# A minibinder against a Streptomyces globisporus tetratricopeptide repeat protein

The starting design was a helical minibinder of 89 residues, modelled against a tetratricopeptide repeat protein from Streptomyces globisporus, possibly just one domain of it.

Target: NTLHSLGDYEEARRMKEDVLARRRRILGEEHPHTLQSCQSLANTLHSLGDYEEARRMKEDVLARRRRILGEEHPETILTMHSLAATLYEIRDPQALELVREAYRRCRRVLGEKHPDTATVAKSLSVALKAMGRTYEAQQLSGKKPQKTKRRSGRKRR

Starting design: MSVIEVASRARELARNGASAEALRALIRESGYDLIDVLVLAGDGGEDLRFFARLYRQAAREGLITEEEAERRIRFHESDYRDNRLSFFA

Structure prediction before any mutation:
Amino acid sequence: NTLHSLGDYEEARRMKEDVLARRRRILGEEHPHTLQSCQSLANTLHSLGDYEEARRMKEDVLARRRRILGEEHPETILTMHSLAATLYEIRDPQALELVREAYRRCRRVLGEKHPDTATVAKSLSVALKAMGRTYEAQQLSGKKPQKTKRRSGRKRR
Amino acid sequence: MSVIEVASRARELARNGASAEALRALIRESGYDLIDVLVLAGDGGEDLRFFARLYRQAAREGLITEEEAERRIRFHESDYRDNRLSFFA
């Protein structure tokens, strides 16, 4: 499915570049719909494997959303998550801390049962497993792991 | 009228089921680029069905080709999906 999906993403890229150019010209660089277009194009670039350009665009969108909407705004949090995904693909060590922070904020702002919180939790679990932190990743899945003897005050190993 | 105001009126016309002739007349009288108006009219936070109806209406009136309308509809559908995808999927 990879080659077929790449063709679809390249067509989407061209359309998104056209829409972004129009929104920039008409609405300005920081208008919410312009930033939405930047984020969408960056996600498409990520899917095409253009990770460095996707990262740069997502960093710019994140910086602007933080300033305009604030750190706790759902759009800011979802941009953090999206940027973490791209950082993960380029093996940037900041990916884990960024998705972890996005998860904490999602829980606080959107609630534990919100679909976006579940999506970010799944992403955090994947990142933790990739770093060999399987126990911590299992806590995010909602499984109730056996409590370790260390937590009951028993001697540490 | 600004292009943003034209787009807002185009959106209102489409939402209320106004004829495609009314939409064409609005855009033609404004002098703005058709695609600029349609892109902005779709920005109203409406669901995907509204975007599809807007572009198909424009195609039925010959303002854009059916092929271009379908490309623009796919853009809005792709944009919606891209903002919903989990990373690592």
């Amino acid at each position: 499915n990879t080659l077929h999906s790449l063709g679809d993403y390249e067509e989407a890229r061209r359309m998104k570049e056209d829409v972004l150019a129009r929104r920039r010209r008409i609405l300005g660089e920081e208008h919410p719909h312009t930033l939405q277009s930047c984020q969408s194009l960056a996600n498409t670039l990520h899917s095409l494997g253009d990770y460095e350009e996707a990262r740069r665009m997502k960093e710019d969108v994140l910086a602007r959303r933080r300033r305009i909407l604030g750190e706790e705004h759902p759009e800011t949090i979802l941009t953090m998550h999206s940027l973490a995904a791209t950082l993960y693909e380029i093996r940037d060590p900041q990916a884990l801390e960024l998705v972890r922070e996005a998860y904490r904020r999602c829980r606080r702002v959107l609630g534990e049962k919100h679909p976006d919180t579940a999506t970010v939790a799944k992403s955090l679990s994947v990142a933790l497993k990739a770093m060999g932190r399987t126990y911590e990743a299992q806590q995010l899945s909602g499984k109730k792991p056996q409590k370790t003897k260390r937590r009951s005050g028993r001697k540490r190993r | 009228m600004s292009v943003i105001e034209v787009a807002s009126r185009a959106r209102e016309l489409a939402r209320n089921g106004a004829s495609a002739e009314a939409l064409r007349a609005l855009i033609r009288e404004s002098g703005y680029d058709l695609i600029d108006v349609l892109v902005l009219a779709g920005d109203g936070g409406e669901d995907l069905r509204f975007f599809a109806r807007l572009y198909r209406q424009a195609a039925r009136e010959g303002l854009i080709t059916e092929e271009e309308a379908e490309r623009r509809i796919r853009f809005h559908e792709s944009d919606y999906r891209d903002n919903r995808l989990s990373f690592f999927a």

The binder's helix 3 lay across the target's Val19, Arg22, Arg23, Arg25, Ile26 and Leu27. Helix 5 ran from the target's Glu11, Met15 and Lys16 toward its Ser40 and Asn43. The binder's C-terminal tail reached a largely nonpolar patch around the target's Ala84, Ala85, Tyr88, Val99 and Val126.

All structures and effects here came from comparing predicted interfaces, not from measurement. Each variant was built on the template, the best design up to that point, and compared with it.

## Helices 3 and 5 and the tail

The first variant was I4V/V39L. The binder's Ile4 had rested on the target's Leu27, and its Val39 on the target's Val19. Predicted affinity rose, and this became the template. Val4 only grazed the target's Ile26, while Leu39 covered the target's Val19, Arg22 and Arg23. The longer leucine may have helped by reaching the arginines' nonpolar stems, though neither mutation was tested alone.

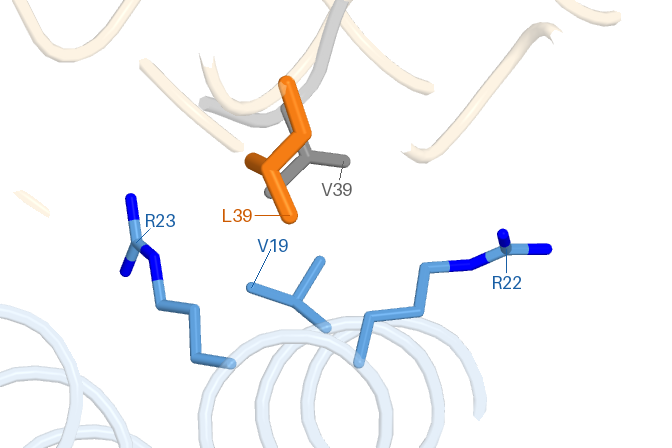
V39L beside the target's Val19, Arg22 and Arg23, with the old side chain gray, the new one orange and target residues blue. The close-ups each come from a single predicted structure, whose polar contacts are dashed; the text goes by what most predictions agree on, which may be fewer bonds.

L39D/R71K/F87R/F88I replaced that leucine, an arginine touching the target's Glu11 and Met15, and both tail phenylalanines. The binder's Phe87 had lain against the target's Asn43 and His46, and Phe88 in the nonpolar patch. The combination was expected to hurt. Ile88 stayed in the patch and Arg87 met the target's Thr119, but Lys71 hardly reached its partners and Asp39 kept only a backbone hydrogen bond to the target's Arg23. Lost packing was a plausible cause.

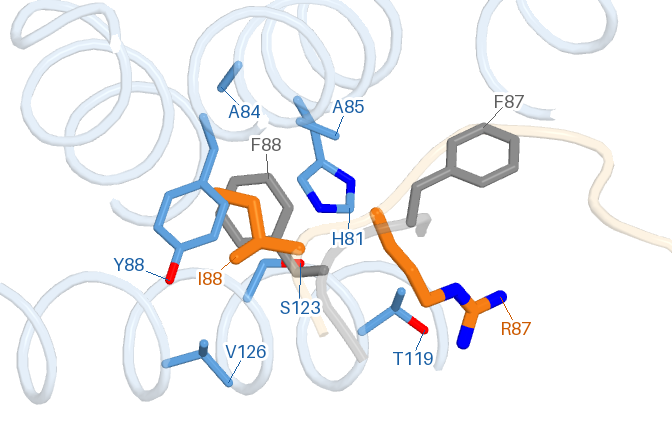
F88I and F87R near the target's Ala84, Ala85, Tyr88, Thr119, Ser123 and Val126.

In D36W/R72I/S86E/F88Q, the outgoing Asp36 had formed salt bridges with the target's Arg22 and Arg25, and Arg72 with the target's Asp18. The binder's Ser86 had hydrogen-bonded to the target's Ser123, and Phe88 had filled the patch. Predicted affinity fell sharply. The model could not place the binder reliably, so no new contacts could be read. Removing charge pairs and patch packing together may have been too much.

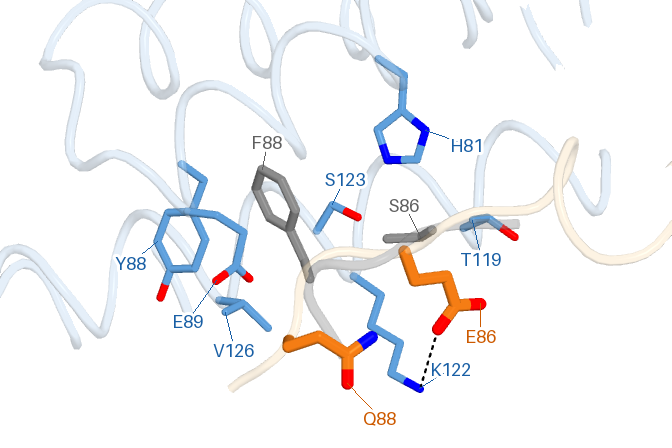
F88Q and S86E with the target's His81, Tyr88, Lys122, Ser123 and Val126.

D33L/R71Q/R84S/A89P changed the binder's Asp33, Arg71 and Arg84, paired respectively with the target's Arg22, Glu11 and Asp116, along with Ala89, which had no stable contact. The set was expected to hurt badly. Gln71 still lay against the target's Glu11 and Met15, Leu33 only brushed Arg22, and Ser84 and Pro89 found no lasting partner. The lost salt bridges probably contributed, in unknown shares.

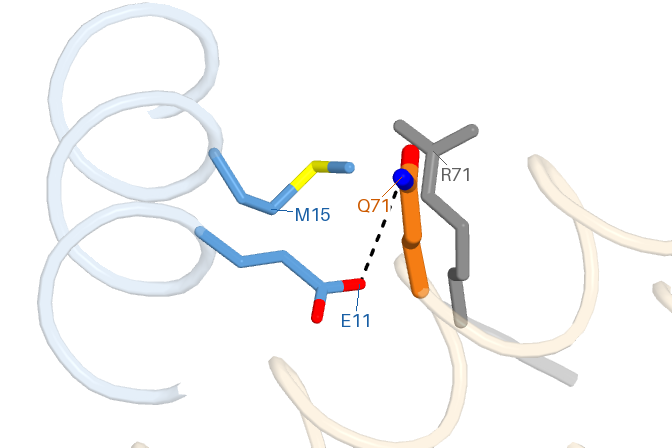
R71Q beside the target's Glu11 and Met15.

Next came L39Q/L40F/E68A/F75H. The binder's Leu39 had covered the target's Val19, Arg22 and Arg23, its Leu40 the target's Ile26 and Leu27, and its Phe75 the target's Met15, Lys16 and Val19. Glu68 had no regular partner. Predicted affinity dropped steeply, and no dependable binding arrangement emerged. Disturbing nonpolar contacts on both helices at once may explain this.

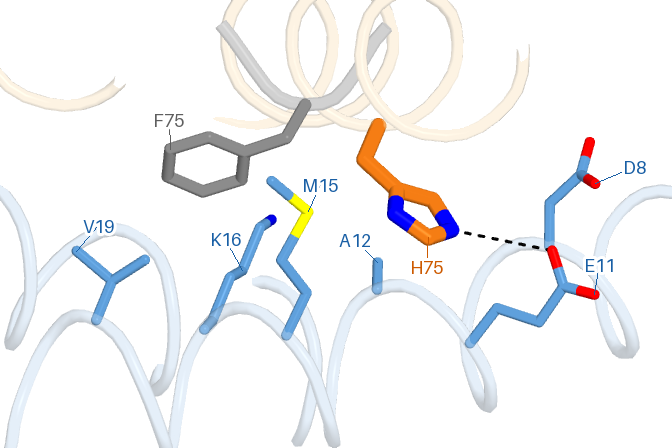
F75H with the target's Glu11, Met15, Lys16 and Val19.

I35S/F50L altered the binder's Ile35, which leaned on the target's Arg22, and Phe50, which sat in helix 4 without steady target contact. Predicted affinity fell. Ser35 scarcely reached Arg22 and Leu50 stayed off the interface, so this pair alone could not separate lost packing from an effect within the binder.

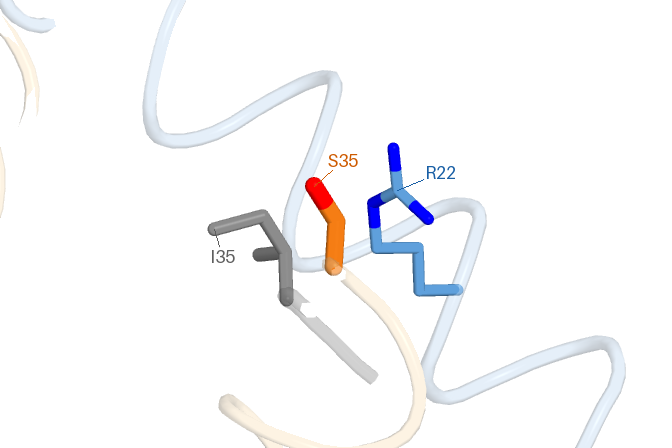
I35S beside the target's Arg22.

L39A/R71E/F75H/D79E revisited the binder's Leu39, Arg71 and Phe75, which together spanned the target's Glu11 to Arg23, and added Asp79, hydrogen-bonded to the target's Ser40. This variant was expected to hurt. His75 kept the phenylalanine's contacts, but Ala39 lost the leucine's packing. Glu71 paired with the target's Arg14 while sitting near the like-charged Glu11. Glu79 paired with the target's Arg23, which the binder's Asp43 gave up. The new salt bridges apparently did not offset the losses.

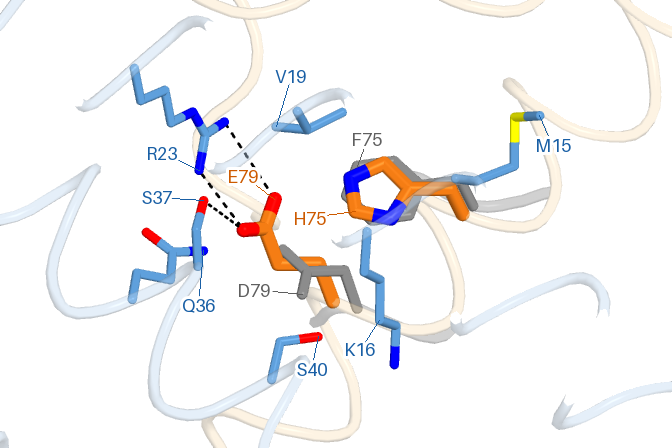
F75H and D79E among the target's Met15, Lys16, Val19, Arg23, Ser37 and Ser40.

I35S was then made alone, again removing the isoleucine that lay against the target's Arg22. Predicted affinity was essentially unchanged, and the template was kept. Ser35 made only glancing contact, so the isoleucine seemed dispensable. That pointed to F50L, or the combination, as the cause of the earlier fall.

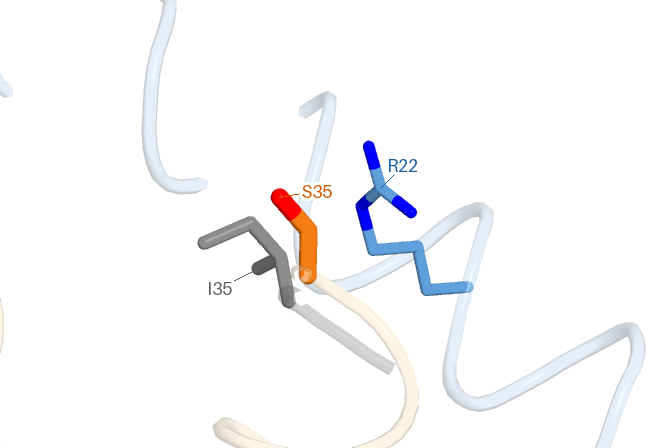
I35S with the target's Arg22.

## The tail and the Arg22 region

A89W replaced the binder's terminal alanine, which had no stable contact. It was expected to help and became the template. Trp89 settled against the target's Ala84, Ala85, Tyr88, Val99 and Val126 and hydrogen-bonded to its Ser123. The binder shifted, with tryptophan taking over the patch from Phe88 and Arg72 losing its salt bridge to the target's Asp18. A large ring with a hydrogen-bond donor probably suited this nonpolar site with a serine at its edge.

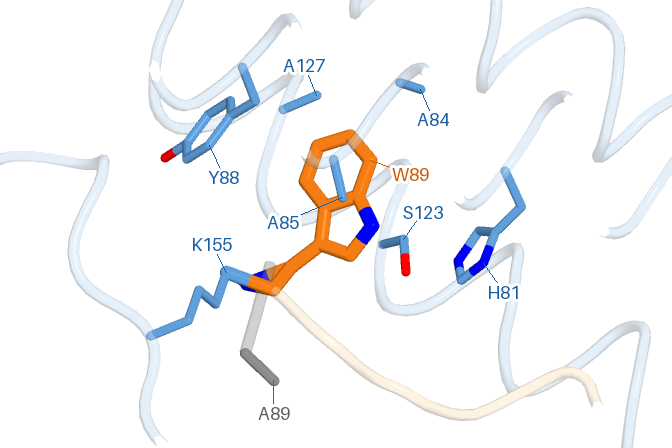
A89W among the target's His81, Ala84, Ala85, Tyr88, Ser123 and Ala127.

D36R changed the aspartate that bridged the target's Arg22 and Arg25 and touched its Ile26. Predicted affinity fell a long way. Arg36 merely skimmed Ile26, and the binder's Asp33, Ile35 and Leu39 all lost hold of Arg22. A positive charge among the target's arginines was probably repelled.

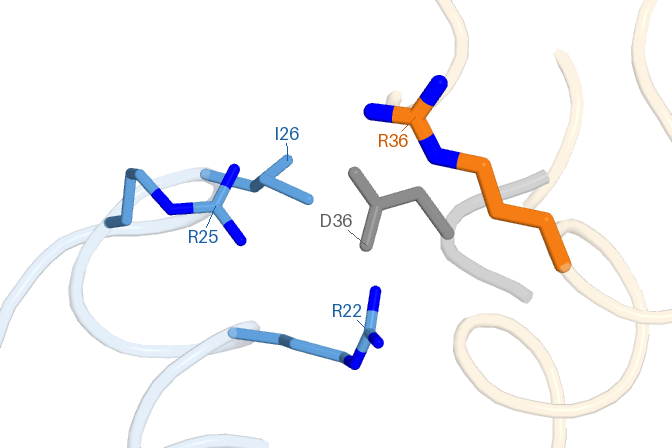
D36R with the target's Arg22, Arg25 and Ile26.

I35S/G45E combined loss of the isoleucine on the target's Arg22 with a change at the binder's Gly45, a loop residue without steady contact. The pair was expected to hurt greatly. Ser35 hydrogen-bonded to Arg22, the binder's Asp33 lost its salt bridge there, and Glu45 found no partner. Since I35S had been neutral on the previous template, suspicion fell on G45E, perhaps through loop strain, but it was never isolated.

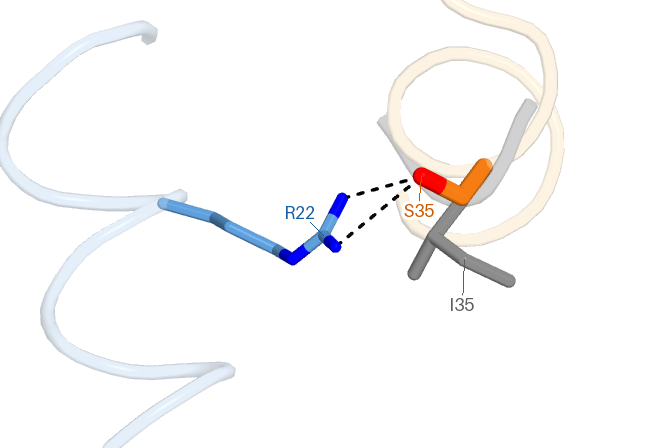
I35S next to the target's Arg22.

F88N removed a ring that by then rested on the target's His46 and Ala85. Predicted affinity held about level, and the template stayed. Asn88 only brushed the target's Thr119. With Trp89 in the patch, position 88 apparently no longer needed bulk.

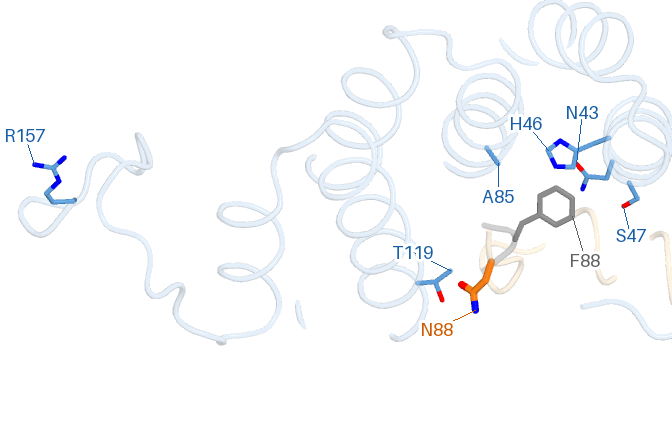
F88N near the target's Asn43, His46, Ala85 and Thr119.

D36F again replaced the aspartate paired with the target's Arg22 and Arg25. A large fall in predicted affinity followed. Phe36 lay against the target's Arg22 and Ile26, but the salt bridges were gone. Nonpolar contact seemed a poor substitute for charge here.

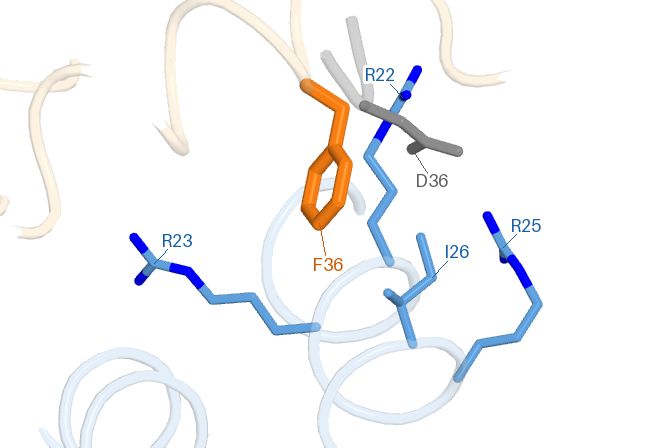
D36F beside the target's Arg22, Arg23, Arg25 and Ile26.

## Helix 5, the tail and helix 3

In R71K/D79L/R84H/F88L, the binder's Arg71 had touched the target's Glu11 and Met15, and Phe88 the target's His46 and Ala85. Asp79 had only light contacts around the target's Ser40, and Arg84 with the target's Leu78. Predicted affinity rose, and all four mutations entered the template. Lys71 kept the Glu11 salt bridge, Leu88 met the target's Ser82 and Ala85, and the binder's Asn83 gained a hydrogen bond to the target's Arg65. Leu79 and His84 remained marginal. These modest changes did not clearly explain the gain.

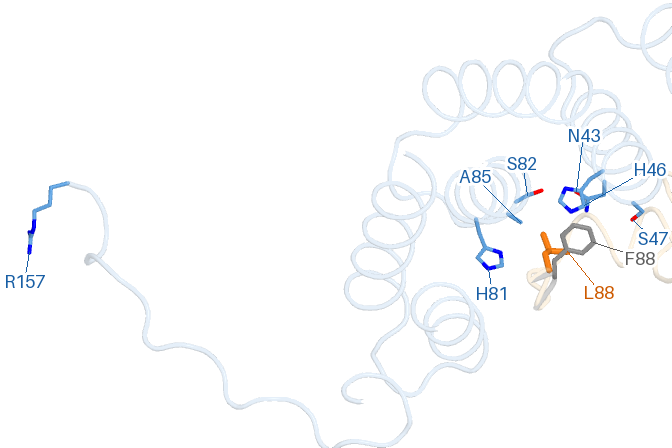
F88L near the target's His46, His81, Ser82 and Ala85.

D36E lengthened the side chain that paired with the target's Arg22 and Arg25. It was expected to hurt. Glu36 made only faint contact with those arginines and Ile26, and the binder's Asp33 and Ile35 lost Arg22. The charge was preserved, so the extra length probably spoiled the geometry.

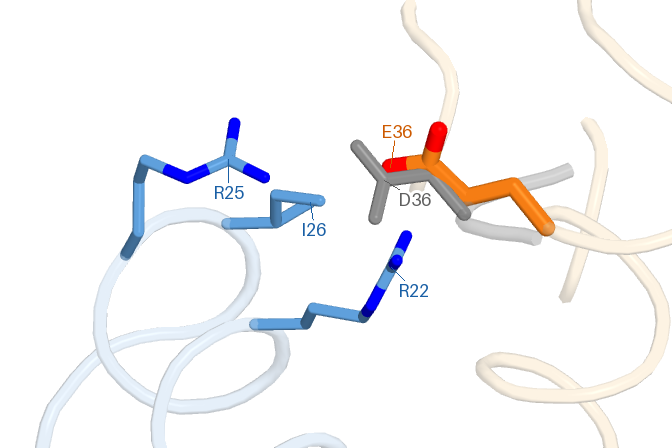
D36E with the target's Arg22, Arg25 and Ile26.

## The resulting interface

The best design carried I4V/V39L/R71K/D79L/R84H/F88L/A89W. Its predicted affinity was far above that of the start, and its interface was modelled with confidence.

Final design: MSVVEVASRARELARNGASAEALRALIRESGYDLIDVLLLAGDGGEDLRFFARLYRQAAREGLITEEEAEKRIRFHESLYRDNHLSFLW

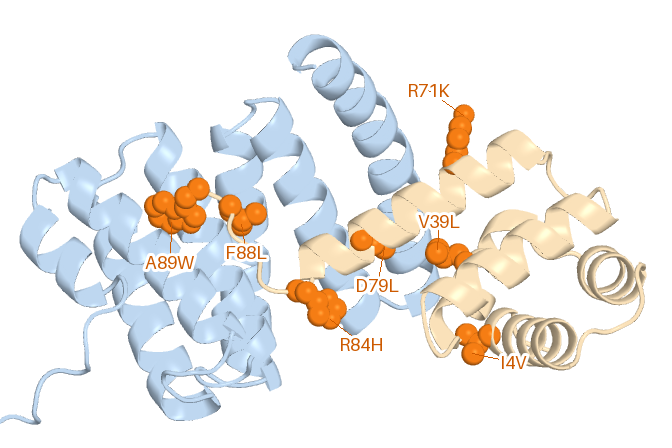
The whole final complex, with the target pale blue, the binder pale orange and side chains that differ from the start as orange spheres.

The predictions favored aspartate at binder position 36, facing the target's Arg22 and Arg25, and tryptophan at 89, filling the patch by the target's Tyr88 and bonding to its Ser123. Single mutations supported both. The binder's Asp33 and Asp43 supplied further negative charge for the target's Arg22 and Arg23.

Evidence from combined mutations favored leucine at binder positions 39 and 40, phenylalanine at 75 against the target's Met15, and a positive side chain at 71 for the target's Glu11. Position 35 tolerated serine in one template, and 88 accepted asparagine or leucine once Trp89 was present.

The predictions argued most clearly against a positive, aromatic or even slightly longer acidic residue at binder position 36. More tentatively, they disfavored small or polar residues at 39, removing several salt bridges at once, and treating Gly45 and Phe50 as free to change merely because they lay off the interface.